The target was the PIN domain toxin of a Leptospira toxin-antitoxin system.

Target sequence: MPANLLADGNVDIRIVRELGNFGYIVHSISEDYKGLSDYQIIQLAKRLDSVILTLDKDFGEWVFSHKEDSLGVIFLRYDAKEYQKITVSLTKLLELHDVNLKGKFAILTLTKVRIREIHL

Starting antibody Fv, numbered sequentially along each chain: VH: EVQLVESGAEVKKPGSSVKVSCKASGYASTEYPIHWVRQAPGQGLEWMGGILILFSKPYYAQKFQGRVTITADESTSTAYMELSSLRSEDTAVYYCARADPYYLGALGVWGQGTTVTVSS VL: QSALTQPASVSGSLGQSVTISCTGTSSDIGGDGYVSWYQQHPGKAPNLMIYEDTRLSGVSNRFSGSKSGNTASLTISGLQAEDEADYYCSSYVSPDNYVFGGGTKLTVL

In silico complex, binder last:
Amino acid sequence: MPANLLADGNVDIRIVRELGNFGYIVHSISEDYKGLSDYQIIQLAKRLDSVILTLDKDFGEWVFSHKEDSLGVIFLRYDAKEYQKITVSLTKLLELHDVNLKGKFAILTLTKVRIREIHL
Amino acid sequence: EVQLVESGAEVKKPGSSVKVSCKASGYASTEYPIHWVRQAPGQGLEWMGGILILFSKPYYAQKFQGRVTITADESTSTAYMELSSLRSEDTAVYYCARADPYYLGALGVWGQGTTVTVSS
Amino acid sequence: QSALTQPASVSGSLGQSVTISCTGTSSDIGGDGYVSWYQQHPGKAPNLMIYEDTRLSGVSNRFSGSKSGNTASLTISGLQAEDEADYYCSSYVSPDNYVFGGGTKLTVL
Repeated sequence: MPANLLADGNVDIRIVRELGNFGYIVHSISEDYKGLSDYQIIQLAKRLDSVILTLDKDFGEWVFSHKEDSLGVIFLRYDAKEYQKITVSLTKLLELHDVNLKGKFAILTLTKVRIREIHL
Repeated sequence: EVQLVESGAEVKKPGSSVKVSCKASGYASTEYPIHWVRQAPGQGLEWMGGILILFSKPYYAQKFQGRVTITADESTSTAYMELSSLRSEDTAVYYCARADPYYLGALGVWGQGTTVTVSS
Repeated sequence: QSALTQPASVSGSLGQSVTISCTGTSSDIGGDGYVSWYQQHPGKAPNLMIYEDTRLSGVSNRFSGSKSGNTASLTISGLQAEDEADYYCSSYVSPDNYVFGGGTKLTVL
């Protein structure tokens, strides 16, 4: 099965829909887990062994500062009009790293991916 | 294998309360919502509310707000539904059901049902 | 919140097809609502059959679901005796916005 993804509320719903069309299991935090705090979202992601998909850099820095080394996090940086291209880049990243993004956070743009270890 | 086992049948007097339990077992038994659905004799299904056991996060149908309390005990993976100020029209079978992990809007696993009879 | 509207009963002969409708509004089925279909035999808990147009594992291809505008439809082809049951639709928007239809009794003649 493709990896489970948790998309936070700032992720474009068109990206979530396209990922589902590619066969990924994606749950929208704002739609399916309404009313959870950031801490609770992190705990849910750990329990489900899910990769968090977000555009919120402050959320990623919170994960890093608290050394949440069991999480996988993907930050998307793109122009909103380019949502289809970033989705393709995202699926390519997931195909390469789909089982091994734990303890890492990836910054994904249209042209680059940068991966950092959380515990370092 | 996910299973939901409910508590036994209850006979109650008008004006009293009933508390039905739903013990969940199997994969991700606390990370996907448990819902409560009742069915009066010869009548249809009626959604009452639900809970995410992991955080004891309840969700309520507007019709039952104020009369129903949904709680959870994560350590036993058990959800509870308490309905107060019972009336004869509350006589029904009370089901718990768990959201399908792929399709969170669908109720994929159901308990056996708890018959609650309210009679004077 | 309004219940979804289903016919109280439908009937069909062995081997034929029937369609059960489920009508809501633009705020549920016609909008962001996801539709599920459940089969319930007497004395049993409901059994999830279809999510939107997807059959759940083990569900016969004689069952199909569709949605257009504010109305979802369950079509059962090649009717068999065991298809005689009550059928419910539901609409899901979010964990606090869930509603069932009134149910349809299917009689196989």

All structures and binding effects described here were computed rather than measured, and should be read as predictions.

For the first variant, heavy-chain A28D, the prediction was greatly weakened binding relative to the starting design, which served as the parent sequence. Ala28 in CDR-H1 had made no consistent contact with the target, and the aspartate variant could not be placed reliably, so the contacts did not explain the loss.

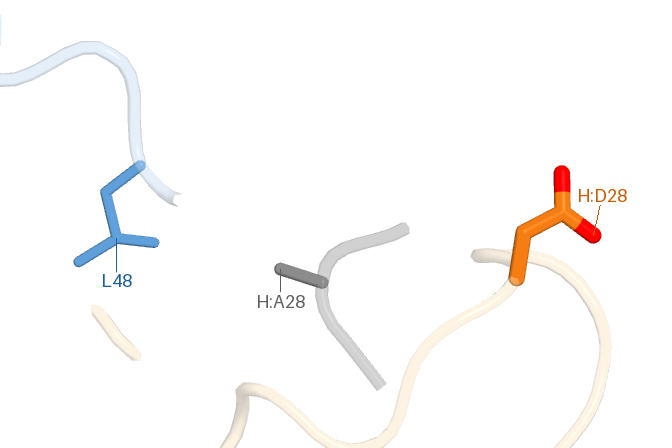
Heavy-chain A28D is overlaid on the parent pose beside target Leu48, with the old side chain in gray, the new one in orange and the target in blue. These views use one predicted model apiece and draw its polar contacts as dashes; the text counts only contacts that most of the models share.

Relative to the parent sequence, heavy-chain F55P was predicted to weaken the association severely. Phe55 in CDR-H2 had rested against target Leu36, Gln40 and Gln43, whereas the variant had no dependable binding mode. Proline probably could not cover the same surface, and may also have distorted the loop.

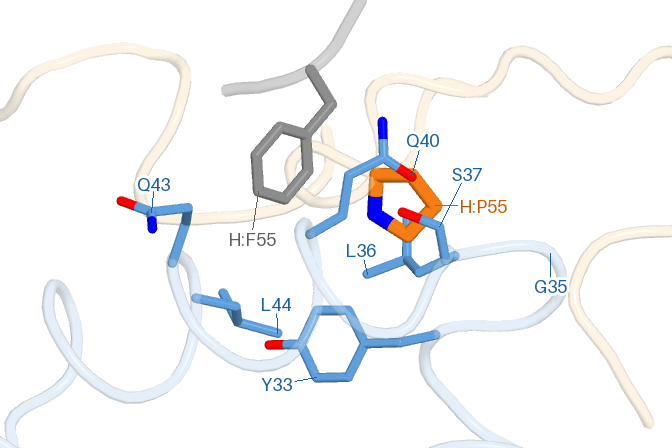
Heavy-chain F55P is overlaid on the parent pose near target Leu36, Gln40, Gln43 and Leu44.

When the heavy-chain Y32L variant was set against the parent sequence, its predicted binding was inferior. Tyr32 in CDR-H1 had lain against target Leu48. Although leucine is also suited to a hydrophobic neighbor, the placement of this variant was uncertain and the cause remained unresolved.

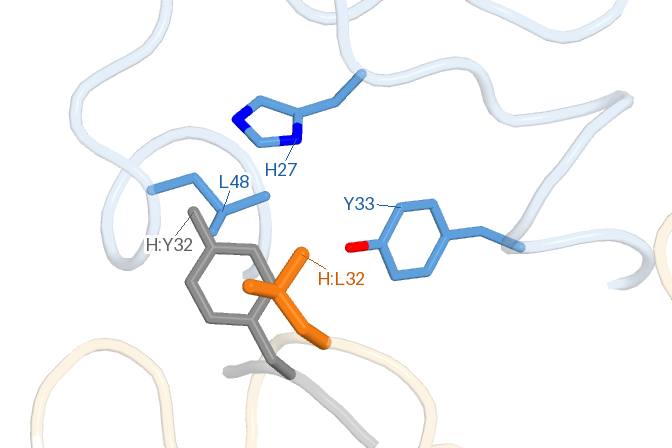
Heavy-chain Y32L is shown with target His27, Tyr33 and Leu48.

With heavy-chain P101F, computed affinity fell far below that of the parent sequence. The backbone of Pro101 in CDR-H3 had formed a hydrogen bond to target His27, and the variant gave no trustworthy complex. The rigid proline may have held the loop in shape, or the phenyl ring may have lacked room.

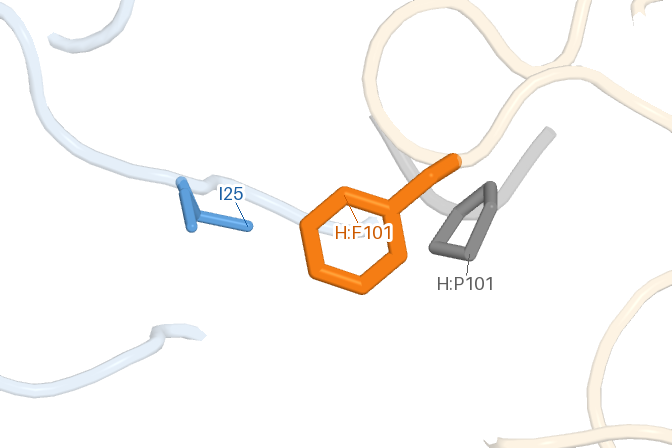
Heavy-chain P101F is shown beside target Ile25.

For light-chain Y92K, the prediction was improved binding. Tyr92 in CDR-L3 had hydrogen-bonded to target Asp32; lysine instead formed a salt bridge with that residue and a hydrogen bond to the backbone of target Glu31. A flexible, positively charged side chain appeared to suit this acidic patch. The backbone of light-chain Asp32 also gained a hydrogen bond to target Arg17, and the variant became the parent sequence.

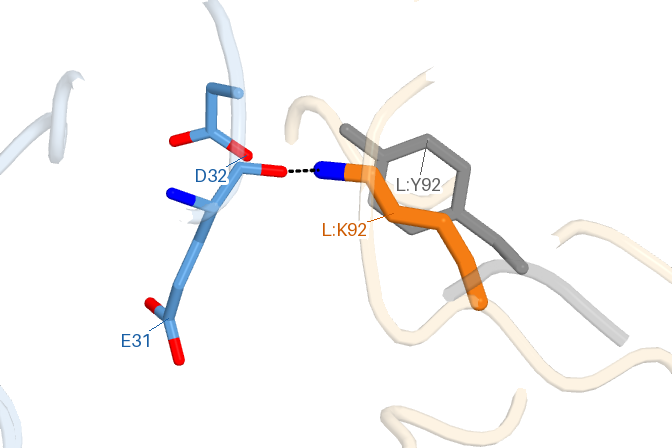
Light-chain Y92K is shown with target Glu31 and Asp32.

Relative to this new parent, light-chain D32Y did not appreciably alter the modeled association. The CDR-L1 residue kept its backbone hydrogen bond to target Arg17, an interaction that needs no particular side chain. The ring added contact with target Ile13 and Arg14 without evident benefit, and the mutation was not kept.

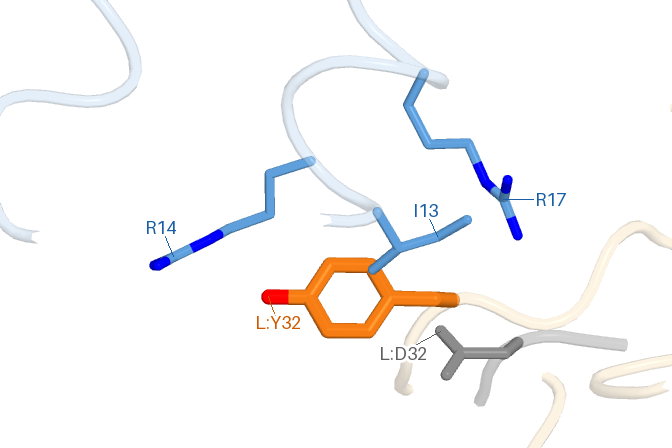
Light-chain D32Y is shown with target Ile13, Arg14 and Arg17.

Set against the parent sequence, the heavy-chain F55S variant was far inferior in predicted binding. Without the ring that had covered target Leu36, Gln40 and Gln43, no reliable arrangement emerged. Because serine and proline both fared badly, loss of the large nonpolar surface was a likelier common cause than backbone strain.

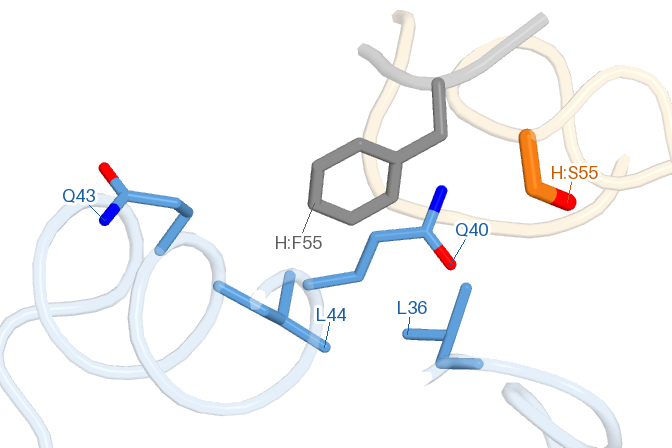
Heavy-chain F55S is shown with target Leu36, Gln40, Gln43 and Leu44.

With light-chain P95S, computed affinity improved over the parent sequence. Pro95 in CDR-L3 had lain along target Glu31 to Lys34. Serine stayed against target Asp32 and formed hydrogen bonds along the target backbone from Ser30 to Lys34. Unlike proline, it offers an amide hydrogen and a hydroxyl, which plausibly suited this accessible stretch of main chain. Elsewhere, heavy-chain Tyr32, Pro33 and Tyr59 gained packing contacts while heavy-chain Leu104 lost them. The mutation was carried forward.

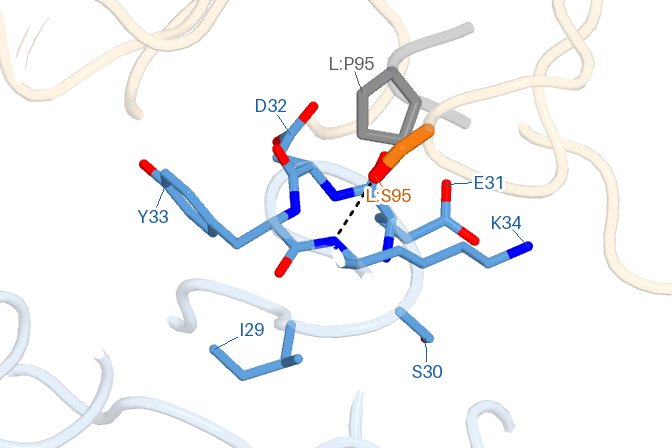
Light-chain P95S is shown along the target segment from Ile29 to Lys34.

For light-chain V93Y, the prediction was essentially unchanged binding. Valine and tyrosine at this CDR-L3 position both merely grazed target Glu31, so the larger side chain found no new partner. The parent sequence was retained.

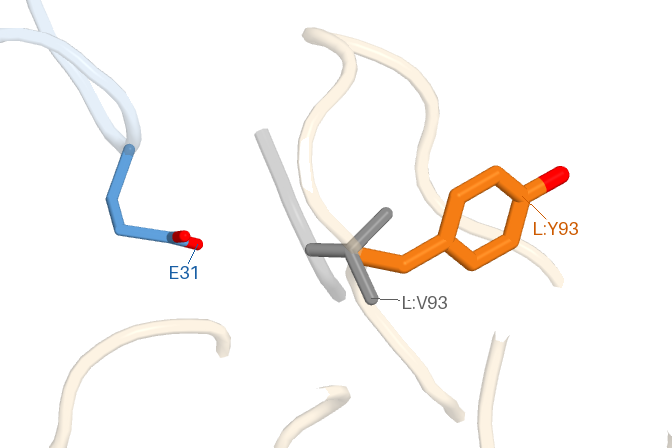
Light-chain V93Y is shown beside target Glu31.

Relative to the parent sequence, heavy-chain Y32V left the modeled association about the same and was not adopted. Tyrosine had by then engaged target His27 and Leu48, whereas valine only brushed target His27 and Tyr33. Heavy-chain Tyr27 gained hydrogen bonds to target Asn4 and His27, while heavy-chain Tyr59 lost its hold on target Tyr33 and Lys34. These shifts may have offset one another. Since leucine had been tried in an earlier parent, the differing outcomes could not be assigned to the side chain alone.

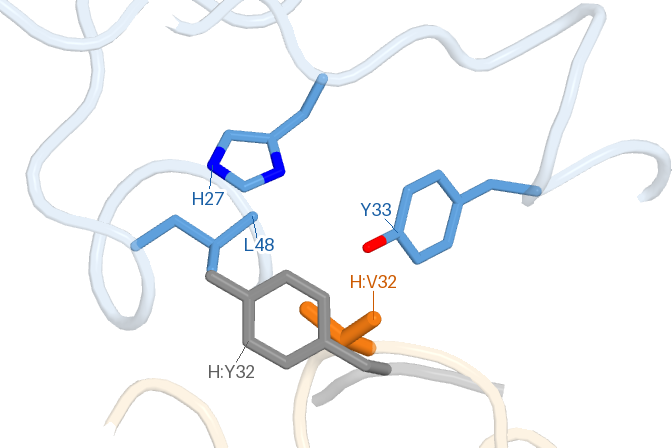
Heavy-chain Y32V is shown with target His27, Tyr33 and Leu48.

Compared with the parent sequence, the heavy-chain L52S variant showed far inferior predicted binding. Leu52 in CDR-H2 had contacted target Tyr33 and Leu36, but serine reached only the tyrosine. Target Arg47 also lost its hydrogen bond to heavy-chain Thr30 and its salt bridge with heavy-chain Glu31. The leucine probably both covered a hydrophobic patch and helped seat the neighboring loop.

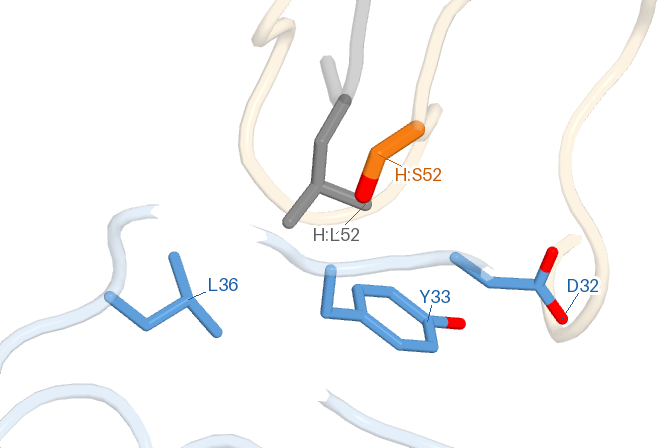
Heavy-chain L52S is shown with target Asp32, Tyr33 and Leu36.

With light-chain K92L, computed affinity was sharply diminished. Leucine could form neither the salt bridge to target Asp32 nor the hydrogen bond to the backbone of target Glu31, and scarcely reached either residue. Light-chain Ser95 also lost hydrogen bonds to the target backbone. Together with Y92K, this suggested that the site favored a hydrogen-bond donor, preferably a positively charged one.

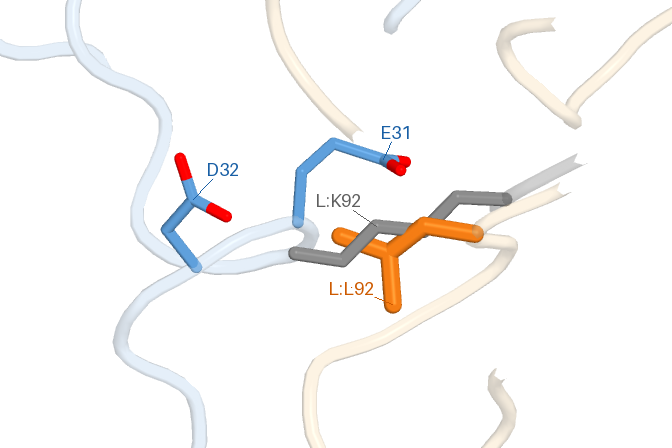
Light-chain K92L is shown with target Glu31 and Asp32.

For heavy-chain G105R, the prediction was improved binding. Gly105 in CDR-H3 had lacked any persistent contact, whereas arginine formed salt bridges with target Glu31 and Asp32 and a hydrogen bond to the backbone of target Val26. Light-chain Tyr34 gained a hydrogen bond to target Glu31, and heavy-chain Leu54 and Leu104 gained packing contacts. Light-chain Ser95 gave up some hydrogen bonds, and light-chain Lys92 no longer showed its salt bridge, but fuller pairing of the acidic patch apparently outweighed these losses. The variant became the parent sequence.

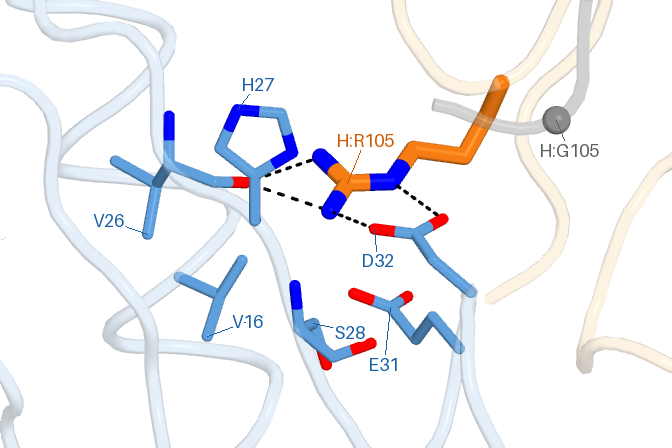
Heavy-chain G105R is shown with target residues including Val26, His27, Glu31 and Asp32.

Relative to that parent, heavy-chain T30W was predicted to weaken the association. Thr30 in CDR-H1 had hydrogen-bonded to target Arg47, which tryptophan only skimmed. Contacts from heavy-chain Glu31 to target Leu44 and from light-chain Lys92 to target Glu31 also disappeared. A small hydroxyl-bearing residue seemed to suit the arginine better than a bulky ring.

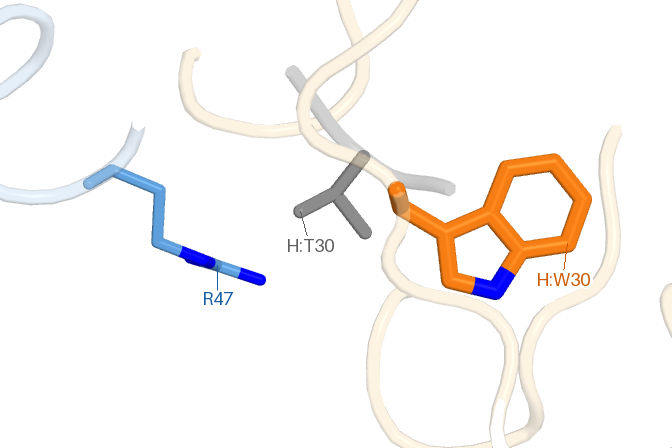
Heavy-chain T30W is shown beside target Arg47.

When the light-chain G33Q variant was set against the parent sequence, its predicted binding was practically indistinguishable. Both residues at this CDR-L1 position hydrogen-bonded to target Arg17 through their backbone, which probably explained the tolerance. Light-chain Tyr34 lost contact with target Glu31 at no clear cost, and glycine was retained.

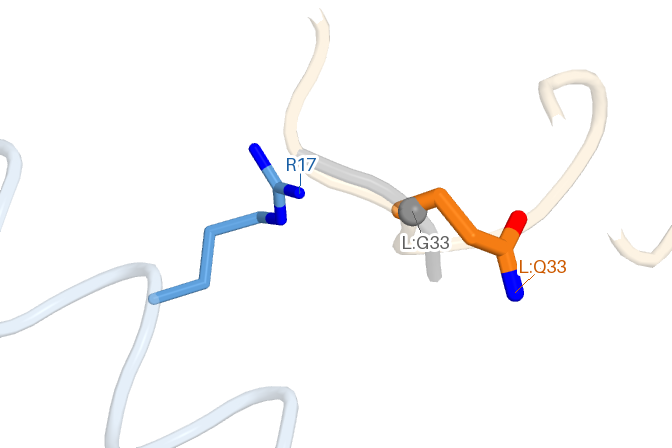
Light-chain G33Q is shown beside target Arg17.

With heavy-chain Y102G, computed affinity stayed near that of the parent sequence. Tyr102 in CDR-H3 had leaned on target Ile25, while glycine made no lasting contact, and heavy-chain Arg105 lost its salt bridge to target Asp32. The ring thus appeared to contribute little overall, but the mutation was not adopted.

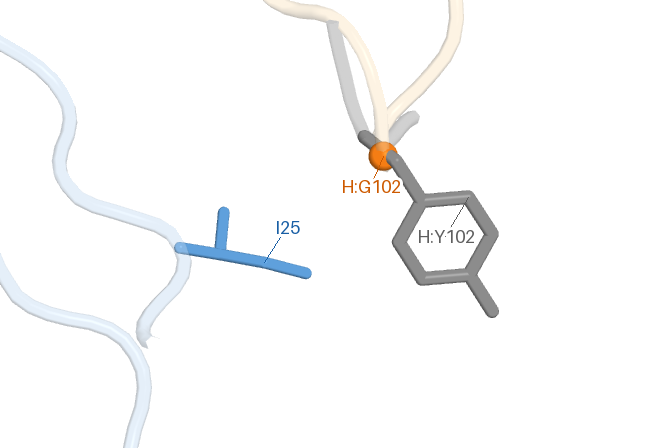
Heavy-chain Y102G is shown beside target Ile25.

The best design combined light-chain Y92K/P95S with heavy-chain G105R. It was predicted to bind far better than the starting design, and its interface was modeled with confidence.

Final sequence: VH: EVQLVESGAEVKKPGSSVKVSCKASGYASTEYPIHWVRQAPGQGLEWMGGILILFSKPYYAQKFQGRVTITADESTSTAYMELSSLRSEDTAVYYCARADPYYLRALGVWGQGTTVTVSS VL: QSALTQPASVSGSLGQSVTISCTGTSSDIGGDGYVSWYQQHPGKAPNLMIYEDTRLSGVSNRFSGSKSGNTASLTISGLQAEDEADYYCSSKVSSDNYVFGGGTKLTVL

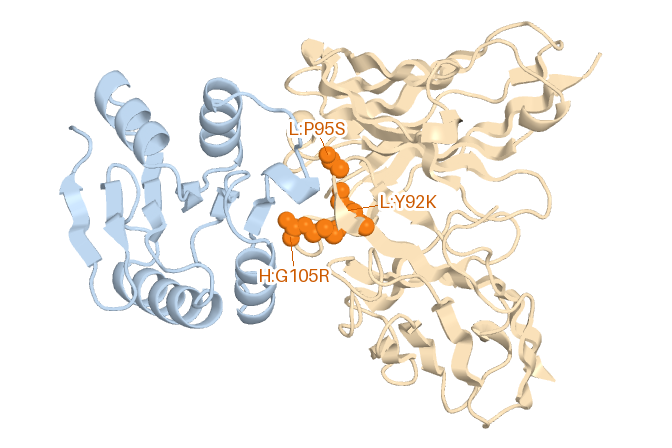
The final complex is shown with the target in pale blue, the binder in pale orange and the side chains that differ from the start as orange spheres.

Taken together, the predictions favored a binder that met target Glu31 and Asp32 with long, positively charged side chains, namely light-chain Lys92 and heavy-chain Arg105, and met the adjoining target backbone with a small hydrogen-bond donor, light-chain Ser95. Around target Tyr33 and Leu36 they favored substantial hydrophobic residues, heavy-chain Leu52 and Phe55. Target Arg47 was served by polar and acidic partners, heavy-chain Thr30, Glu31 and Glu74, although only the threonine was varied. The predictions disfavored shrinking the CDR-H2 hydrophobic residues or placing leucine against the acidic patch, as well as aspartate at heavy-chain position 28, tryptophan at 30, leucine at 32 and phenylalanine at 101. Added bulk at light-chain positions 32, 33 and 93 was tolerated but brought no expected gain.